# Nanobody design against a helix-turn-helix DNA-binding domain protein

The target was a helix-turn-helix DNA-binding domain protein.

Target sequence: MSDNQATDGPRFPHVHVELVGQDGNAMSIIGRVAAALRGGGADTREVNQFVNEAMSGDYDNVIATACRWVEVS

Starting nanobody, numbered sequentially along the chain: EVQLLESGGGLVQAGDSLRLSCAASGRTFGIIIMGWFRQAPGKEREFVAAINWIGGVTYYADSVKGRFTISRDNAKNTVYLQMNSLKPEDTAIYYCAALRLGDTNYGADGEDIDYWGQGTQVTVSS

Predicted starting complex, target first:
């Protein structure tokens, strides 16, 4: 198992969220990603974990967390 | 569906405080975030603050950090926005918003991420 190549990949690599070119306040971004995670098979615990991580910093943290969890475009 | 009802707006002077309330009713099971936006005349609606429903983690727009506090009362399905040190530039219609996912076990009703209240006016005179 190669763990080295996965360091840049999101936790749910088959879940895609478009954020570029969208009006993106923090709540809208978090909602969009949370909804995508749920549709992509994340359970309630995982969705809540994403929300907690995203909300625990500034706007840059929302974007960084989204990129750690899903494929952002 | 979810209904959101804001209250607590009014006319105050610069430096004053106000507390807004937003009561959620209807199909409130599945709400994961509630928050506040505002829209000043001639401007786009902008984010103010949010709180996640489970963990109580809060998030603020830079323009209100240190002055505004969001909190919740889960027993009443209500969020509050305590607005301190108000400035004329805080004048706006304040909207409550909620993100709801479907049933906790499924996305059965789809991802209902945009519920909005009708708004409450806050006016801050100098």
């Amino acid at each position: 198992m190669s763990d080295n190549q996965a360091t840049d990949g999101p936790r749910f690599p088959h879940v895609h969220v478009e954020l570029v070119g969208q009006d993106g306040n923090a709540m809208s971004i978090i909602g969009r990603v949370a909804a995508a995670l749920r549709g992509g098979g994340a359970d309630t615990r995982e969705v809540n974990q994403f929300v907690n991580e995203a909300m625990s910093g500034d706007y840059d943290n929302v974007i960084a967390t989204a990129c750690r969890w899903v494929e952002v475009s | 569906e979810v209904q959101l009802l804001e209250s607590g707006g009014g006319l105050v002077q610069a430096g004053d405080s106000l507390r807004l309330s937003c009561a959620a009713s209807g199909r409130t099971f599945g709400i994961i975030i509630m928050g506040w936006f505002r829209q000043a005349p001639g401007k786009e609606r902008e984010f103010v603050a949010a709180i996640n429903w489970i963990g109580g983690v809060t998030y603020y727009a830079d323009s209100v950090k240190g002055r505004f506090t969001i909190s919740r009362d889960n027993a009443k399905n209500t969020v509050y926005l305590q607005m301190n040190s108000l400035k004329p530039e805080d004048t706006a219609i304040y909207y409550c918003a909620a993100l709801r996912l479907g049933d906790t076990n499924y996305g059965a009703d789809g991802e209902d991420i945009d519920y909005w209240g009708q708004g409450t006016q806050v006016t801050v005179s100098s």

All structures and binding effects were computed rather than measured.

## Design 1

Given the binder replacements aspartate 103 to leucine and tyrosine 106 to aspartate, binding was expected to be essentially unaltered. Neither CDR3 position made a consistent contact with the target before or after, which may explain why moving a charge mattered so little. The starting nanobody remained the parent sequence.

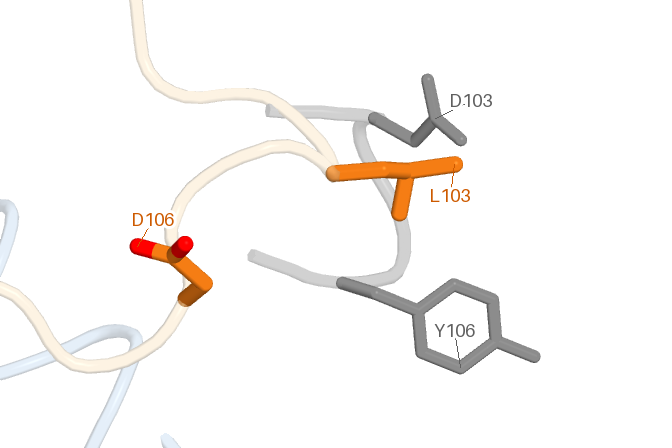
Aspartate 103 to leucine and tyrosine 106 to aspartate, with the old binder overlaid on the new pose, old side chains gray and new ones orange; target residues, otherwise blue, are too distant to appear. These views use one predicted model apiece and draw its polar contacts as dashes; the text counts only contacts that most of the models share.

## Design 2

The predicted binding outcome for leucine 99 to valine, compared with the parent sequence, was a gain. Both versions of this CDR3 residue rested against target Gly31, but the binder shifted. Glycine leaves the helix backbone exposed, and the shorter valine may have allowed a better seating against it. Val99 was carried forward.

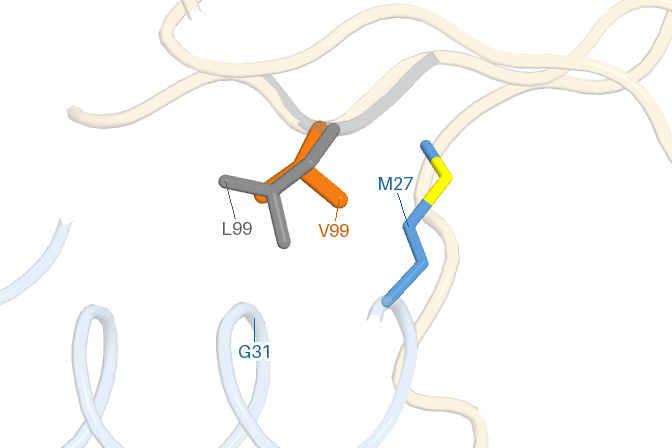
Leucine 99 to valine, beside target Met27 and Gly31.

## Design 3

The variant with glycine 35 to tyrosine and valine 57 to histidine looked, in the model, like a far worse binder than the parent sequence. Gly35 in CDR1 had grazed target Met27, and Val57 in CDR2 had packed against target Met55. The variant could not be placed reliably, so its contacts were unknown. Either ring might have crowded a methionine, and neither was kept.

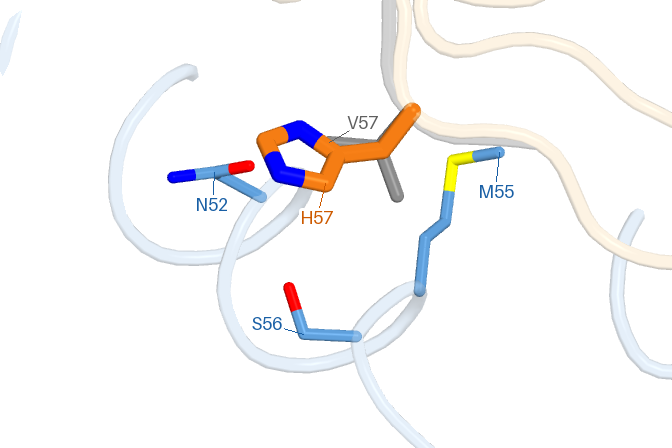
Valine 57 to histidine, overlaid on the earlier pose, with target Asn52, Met55 and Ser56.

## Design 4

For isoleucine 54 to leucine, leucine 101 to phenylalanine and isoleucine 113 to alanine, the prediction was a loss of affinity. Leu54 in CDR2 met target Asn48 more fully, and Phe101 in CDR3 reached target Thr44 as well as Arg38 and Val47. However, Ala113, also in CDR3, lost contact with target Met27. Binder Phe37 left target Asn25, while binder Tyr59 lost target Asp58 and its hydrogen bond to the backbone of target Tyr59. These losses probably outweighed the additions, and the parent sequence stood.

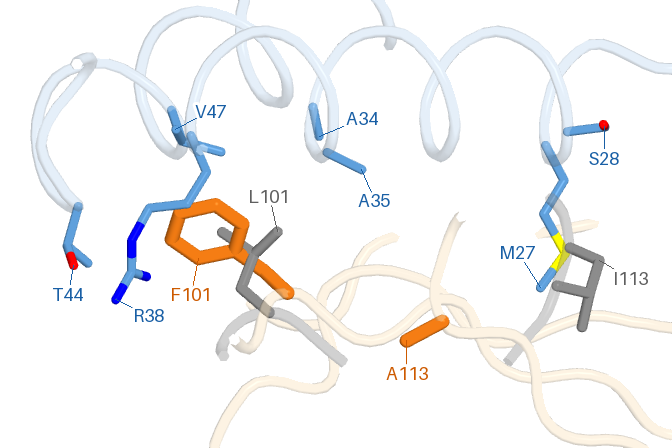
Leucine 101 to phenylalanine and isoleucine 113 to alanine, with target Met27, Arg38, Thr44 and Val47.

## Design 5

After isoleucine 51 to valine, leucine 101 to isoleucine and isoleucine 113 to leucine, the computed affinity was lower. Position 51 in CDR2 still only brushed target Met55. Residue 101 moved from target Arg38 and Val47 to Ala34 and Ala35, and residue 113 from target Met27 to Gly31 and Arg32. Binder Ile33 gained target Met55, but binder Val99 lost target Gly31. Even these conservative replacements rearranged the packing, and all were dropped.

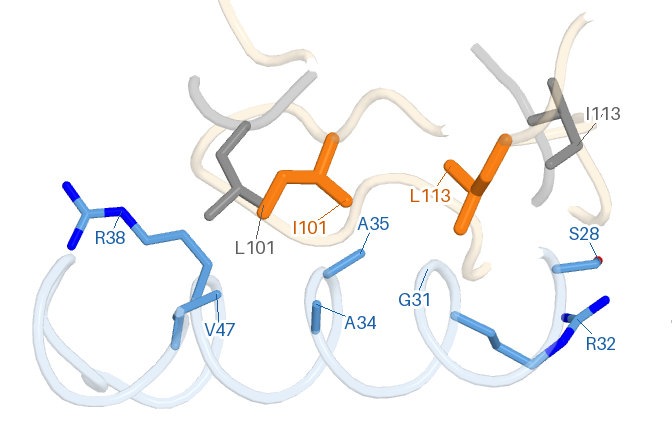
Leucine 101 to isoleucine and isoleucine 113 to leucine, with target Gly31, Arg32, Ala34, Ala35 and Arg38.

## Design 6

The model suggested that isoleucine 113 to leucine alone left affinity lower than before. The side chain abandoned target Met27 for Ala35, while binder Tyr59 gained target Gly57. Since leucine and isoleucine are isomers, the fit against Met27 probably depended on where the side chain branched. Ile113 was retained.

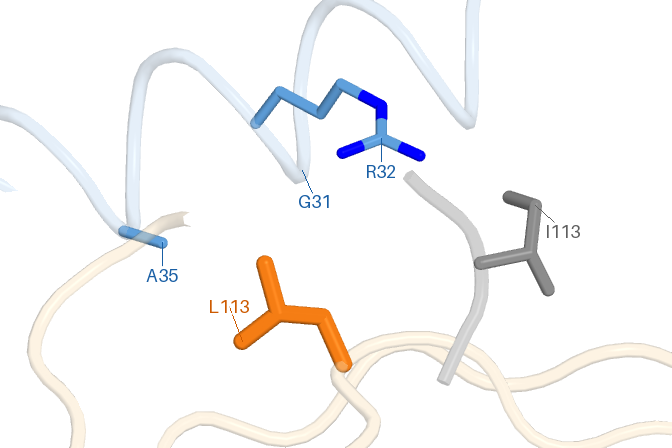
Isoleucine 113 to leucine, with the old binder overlaid on the new pose near target Gly31, Arg32 and Ala35.

## Design 7

Given asparagine 52 to isoleucine, valine 57 to glutamine and valine 99 to isoleucine, the model expected diminished binding. In CDR2, residues 52 and 57 both left target Met55: Ile52 lay against target Val51 and Asn52, and Gln57 scarcely reached the latter. Ile99 added target Met27 and Ile30, but the binder shifted, separating its Ile33, Phe47 and Tyr59 from target Ile30, Met27 and Ala26, respectively. The new packing apparently came at the expense of the old, and the design was set aside.

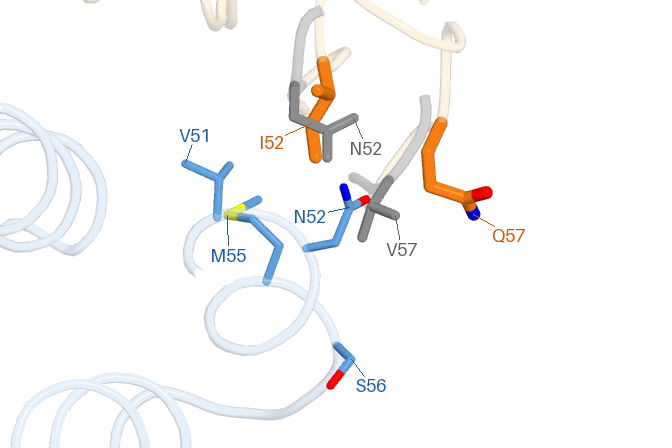
Asparagine 52 to isoleucine and valine 57 to glutamine, with target Val51, Asn52, Met55 and Ser56.

## Design 8

Relative to the parent sequence, the modelled binding outcome for threonine 58 to histidine was a loss. This CDR2 position made only glancing contact with target Met55 in either form, so the contacts did not explain the result. Thr58 stayed.

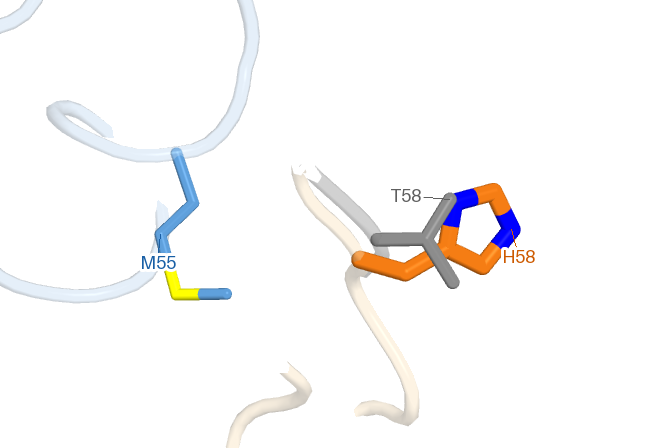
Threonine 58 to histidine, beside target Met55.

## Design 9

With isoleucine 33 to valine and threonine 58 to phenylalanine, the variant was predicted to be a worse binder than the parent sequence. Ile33 in CDR1 had spanned target Met27, Ile30 and Val51, whereas valine touched Met27 and Met55. Phe58 remained at the fringe of target Met55. Poorer coverage of the hydrophobic patch was one possible cause, but replacing Thr58 had already been unfavorable alone. Neither replacement was kept.

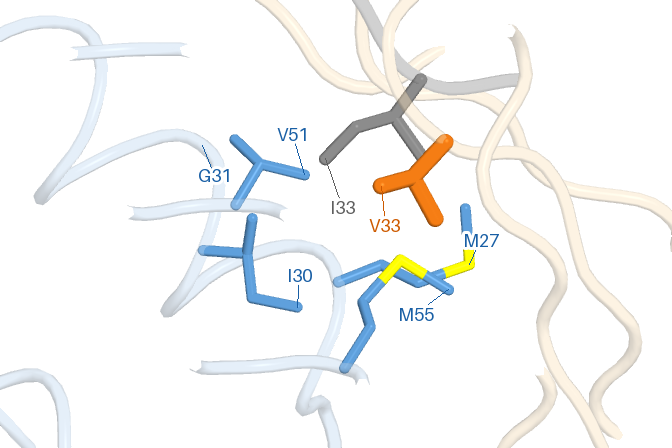
Isoleucine 33 to valine, with target Met27, Ile30, Val51 and Met55.

## Design 10

For valine 57 to threonine and alanine 108 to serine, the predicted outcome was a gain of affinity. Threonine resembles valine in shape but carries a hydroxyl, and it preserved the packing against target Met55 while adding a hydrogen bond to target Asn52. Position 108 in CDR3 had no persistent contact either way, making Thr57 the likelier contributor, though it was not tested alone. Both entered the parent sequence.

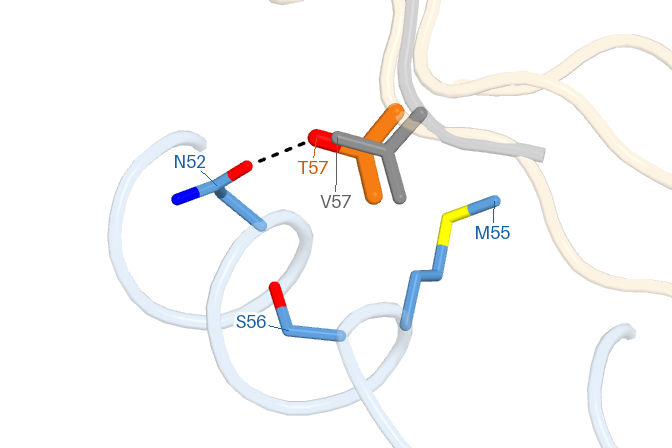
Valine 57 to threonine, with target Asn52, Met55 and Ser56.

## Design 11

After isoleucine 32 to proline and alanine 98 to tyrosine, the predicted affinity was far lower. Position 32 in CDR1 lost its light contacts with target Ala34, Val47, Asn48 and Val51, while Tyr98 in CDR3, like alanine, hardly reached target Met27. Binder Leu101 lost target Val47, although binder Asn52 gained hydrogen bonds to target Asn48 and Asn52. Proline may have distorted its loop, or tyrosine crowded its neighbors. Both were discarded.

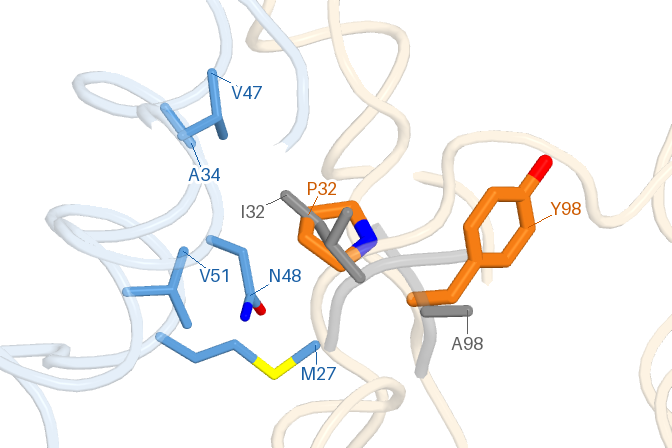
Isoleucine 32 to proline and alanine 98 to tyrosine, with target Met27, Ala34, Val47, Asn48 and Val51.

## Design 12

The model suggested that glycine 35 to serine and asparagine 52 to tyrosine left affinity far lower than before. Ser35, like glycine, only skimmed target Met27. Tyr52 kept target Val51 and Met55, added Asn48 and Asn52, and hydrogen-bonded to Asn48. Meanwhile, binder Ile33 lost target Val51, and the framework residues Phe37 and Phe47 lost target Met27 and Asn25, respectively. Added bulk at either site may have loosened this packing. The parent sequence was unchanged.

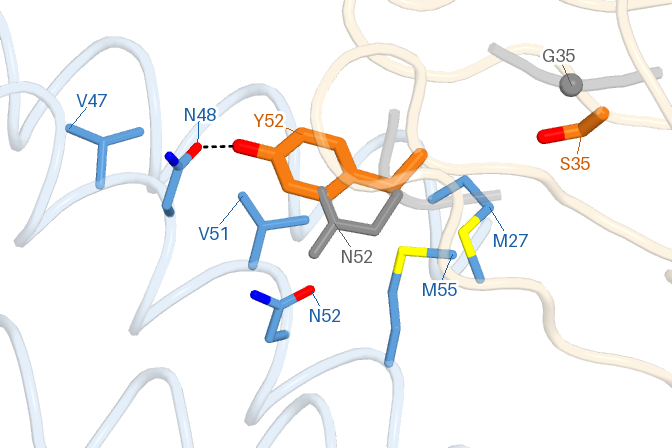
Asparagine 52 to tyrosine and glycine 35 to serine, with target Met27, Asn48, Val51, Asn52 and Met55.

## Design 13

Given isoleucine 54 to arginine and arginine 100 to aspartate, binding was expected to improve. Arg54 lay against target Asn48 as isoleucine had, and position 100 in CDR3 had no stable contact in either form. Arginine might suit a polar neighbor, but the contacts offered no clear explanation. Both replacements were carried forward.

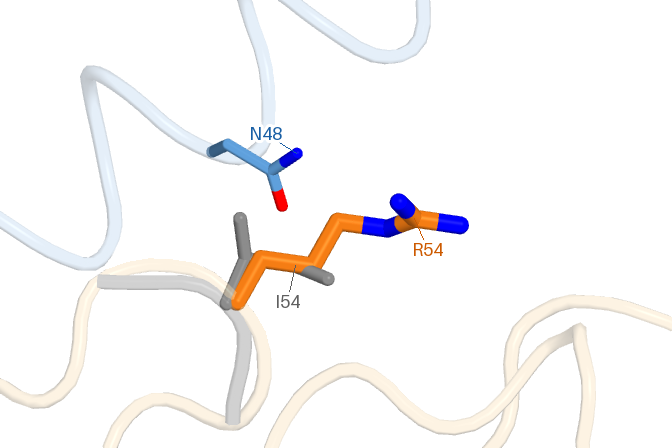
Isoleucine 54 to arginine, beside target Asn48.

## Design 14

The computed binding outcome for phenylalanine 29 to serine, asparagine 52 to serine and tyrosine 106 to histidine was a gain over the parent sequence. Position 29 in CDR1 stayed out of the interface, and residue 106 moved from target Arg38 to Ala35. Ser52 gave up target Val51, kept Met55 and hydrogen-bonded to target Asn52, which also gained a bond from the backbone of binder Arg54. The small serine may have let CDR2 settle against the helix. All three were adopted.

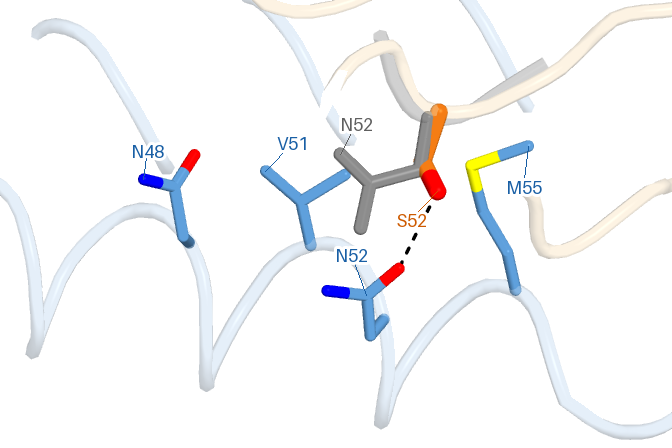
Asparagine 52 to serine, with target Asn48, Val51, Asn52 and Met55.

## Design 15

The variant with serine 52 to asparagine, arginine 54 to isoleucine and histidine 106 to tyrosine looked, by prediction, like a worse binder than the parent sequence. Binder Asn52 regained target Val51, but positions 52 and 54 both lost their hydrogen bonds to target Asn52, a plausible cause of the decline. Tyr106 only grazed target Ala35. These reversions were not kept.

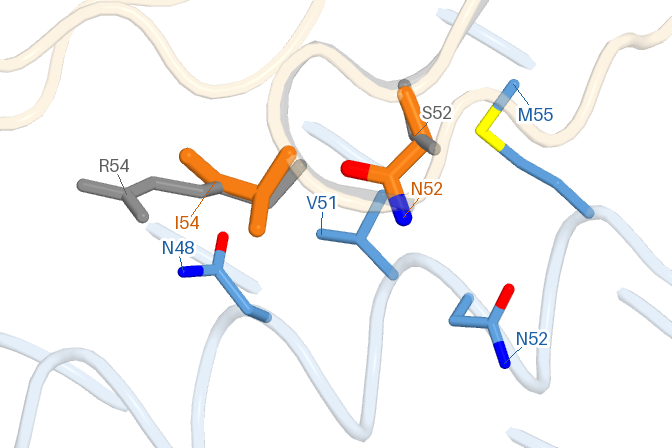
Serine 52 to asparagine and arginine 54 to isoleucine, with target Asn48, Val51, Asn52 and Met55.

## Design 16

After arginine 54 to isoleucine and histidine 106 to glutamate, the modelled affinity was about the same. Glu106 lost target Ala35, while Ile54 kept both the packing against target Asn48 and the backbone hydrogen bond to target Asn52. That bond therefore did not require arginine, which suggested that removing Ser52 had been the main cost in Design 15. The parent sequence was retained.

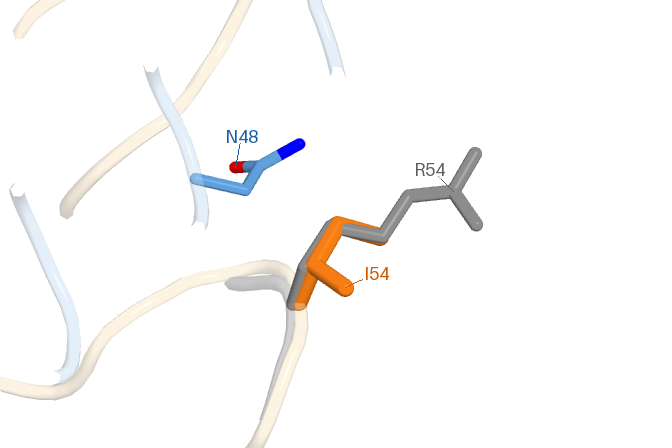
Arginine 54 to isoleucine, beside target Asn48.

## Design 17

The model suggested that isoleucine 113 to leucine, made in the current parent sequence, left affinity lower than before. This time leucine kept target Met27 and added Ser28, but neighboring binder Asp112 lost target Ser28 and Arg32, and binder Phe47 lost target Asn25. Losing Met27 thus could not account for every leucine result; more likely, its shape disturbed the surrounding fit. Ile113 stayed.

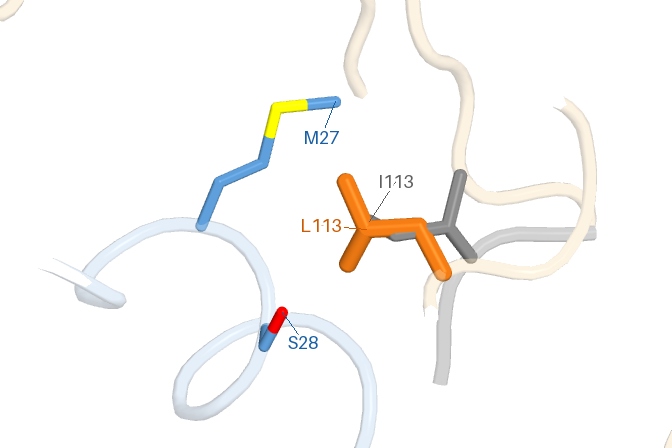
Isoleucine 113 to leucine, with target Met27 and Ser28.

## The final design and the target's preferences

Design 14 was the best overall and was predicted to bind far better than the starting nanobody, with a confidently modelled interface. It carried Ser29, Ser52, Arg54, Thr57, Val99, Asp100, His106 and Ser108.

Final sequence: EVQLLESGGGLVQAGDSLRLSCAASGRTSGIIIMGWFRQAPGKEREFVAAISWRGGTTYYADSVKGRFTISRDNAKNTVYLQMNSLKPEDTAIYYCAAVDLGDTNHGSDGEDIDYWGQGTQVTVSS

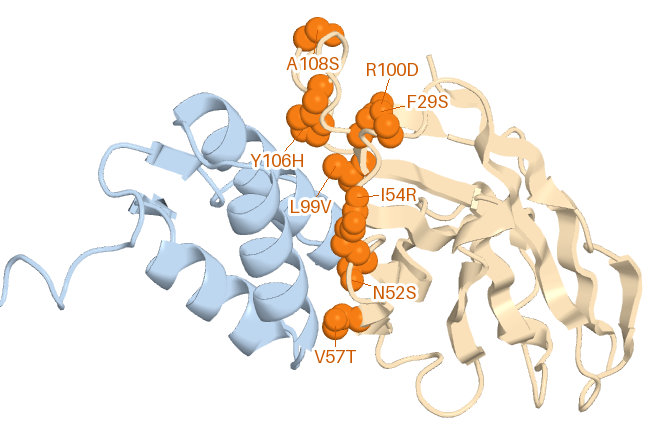
The final complex, with the target pale blue, the binder pale orange and side chains that differ from the start as orange spheres.

The predictions favored a hydrophobic enclosure for target Met27, formed by binder Ile33, Phe37, Phe47, Ala50 and Ile113, with isoleucine preferred over leucine at 113. Along the same target helix, they favored compact binder Val99 against Gly31, and retained binder Leu101 against Ala34 and Ala35 and binder Asp112 in a salt bridge with Arg32.

In CDR2, the favored designs had small hydroxyl-bearing side chains, Ser52 and Thr57, that packed against target Met55 while hydrogen-bonding to target Asn52. Binder Tyr59 supplied aromatic packing and a hydrogen bond to the target backbone. Positions 54 and 106 appeared more tolerant.

The predictions argued against large rings at binder position 58, and most strongly against the combinations that enlarged Gly35 or paired Pro32 with Tyr98. Added contacts were generally unfavorable when established packing was lost with them.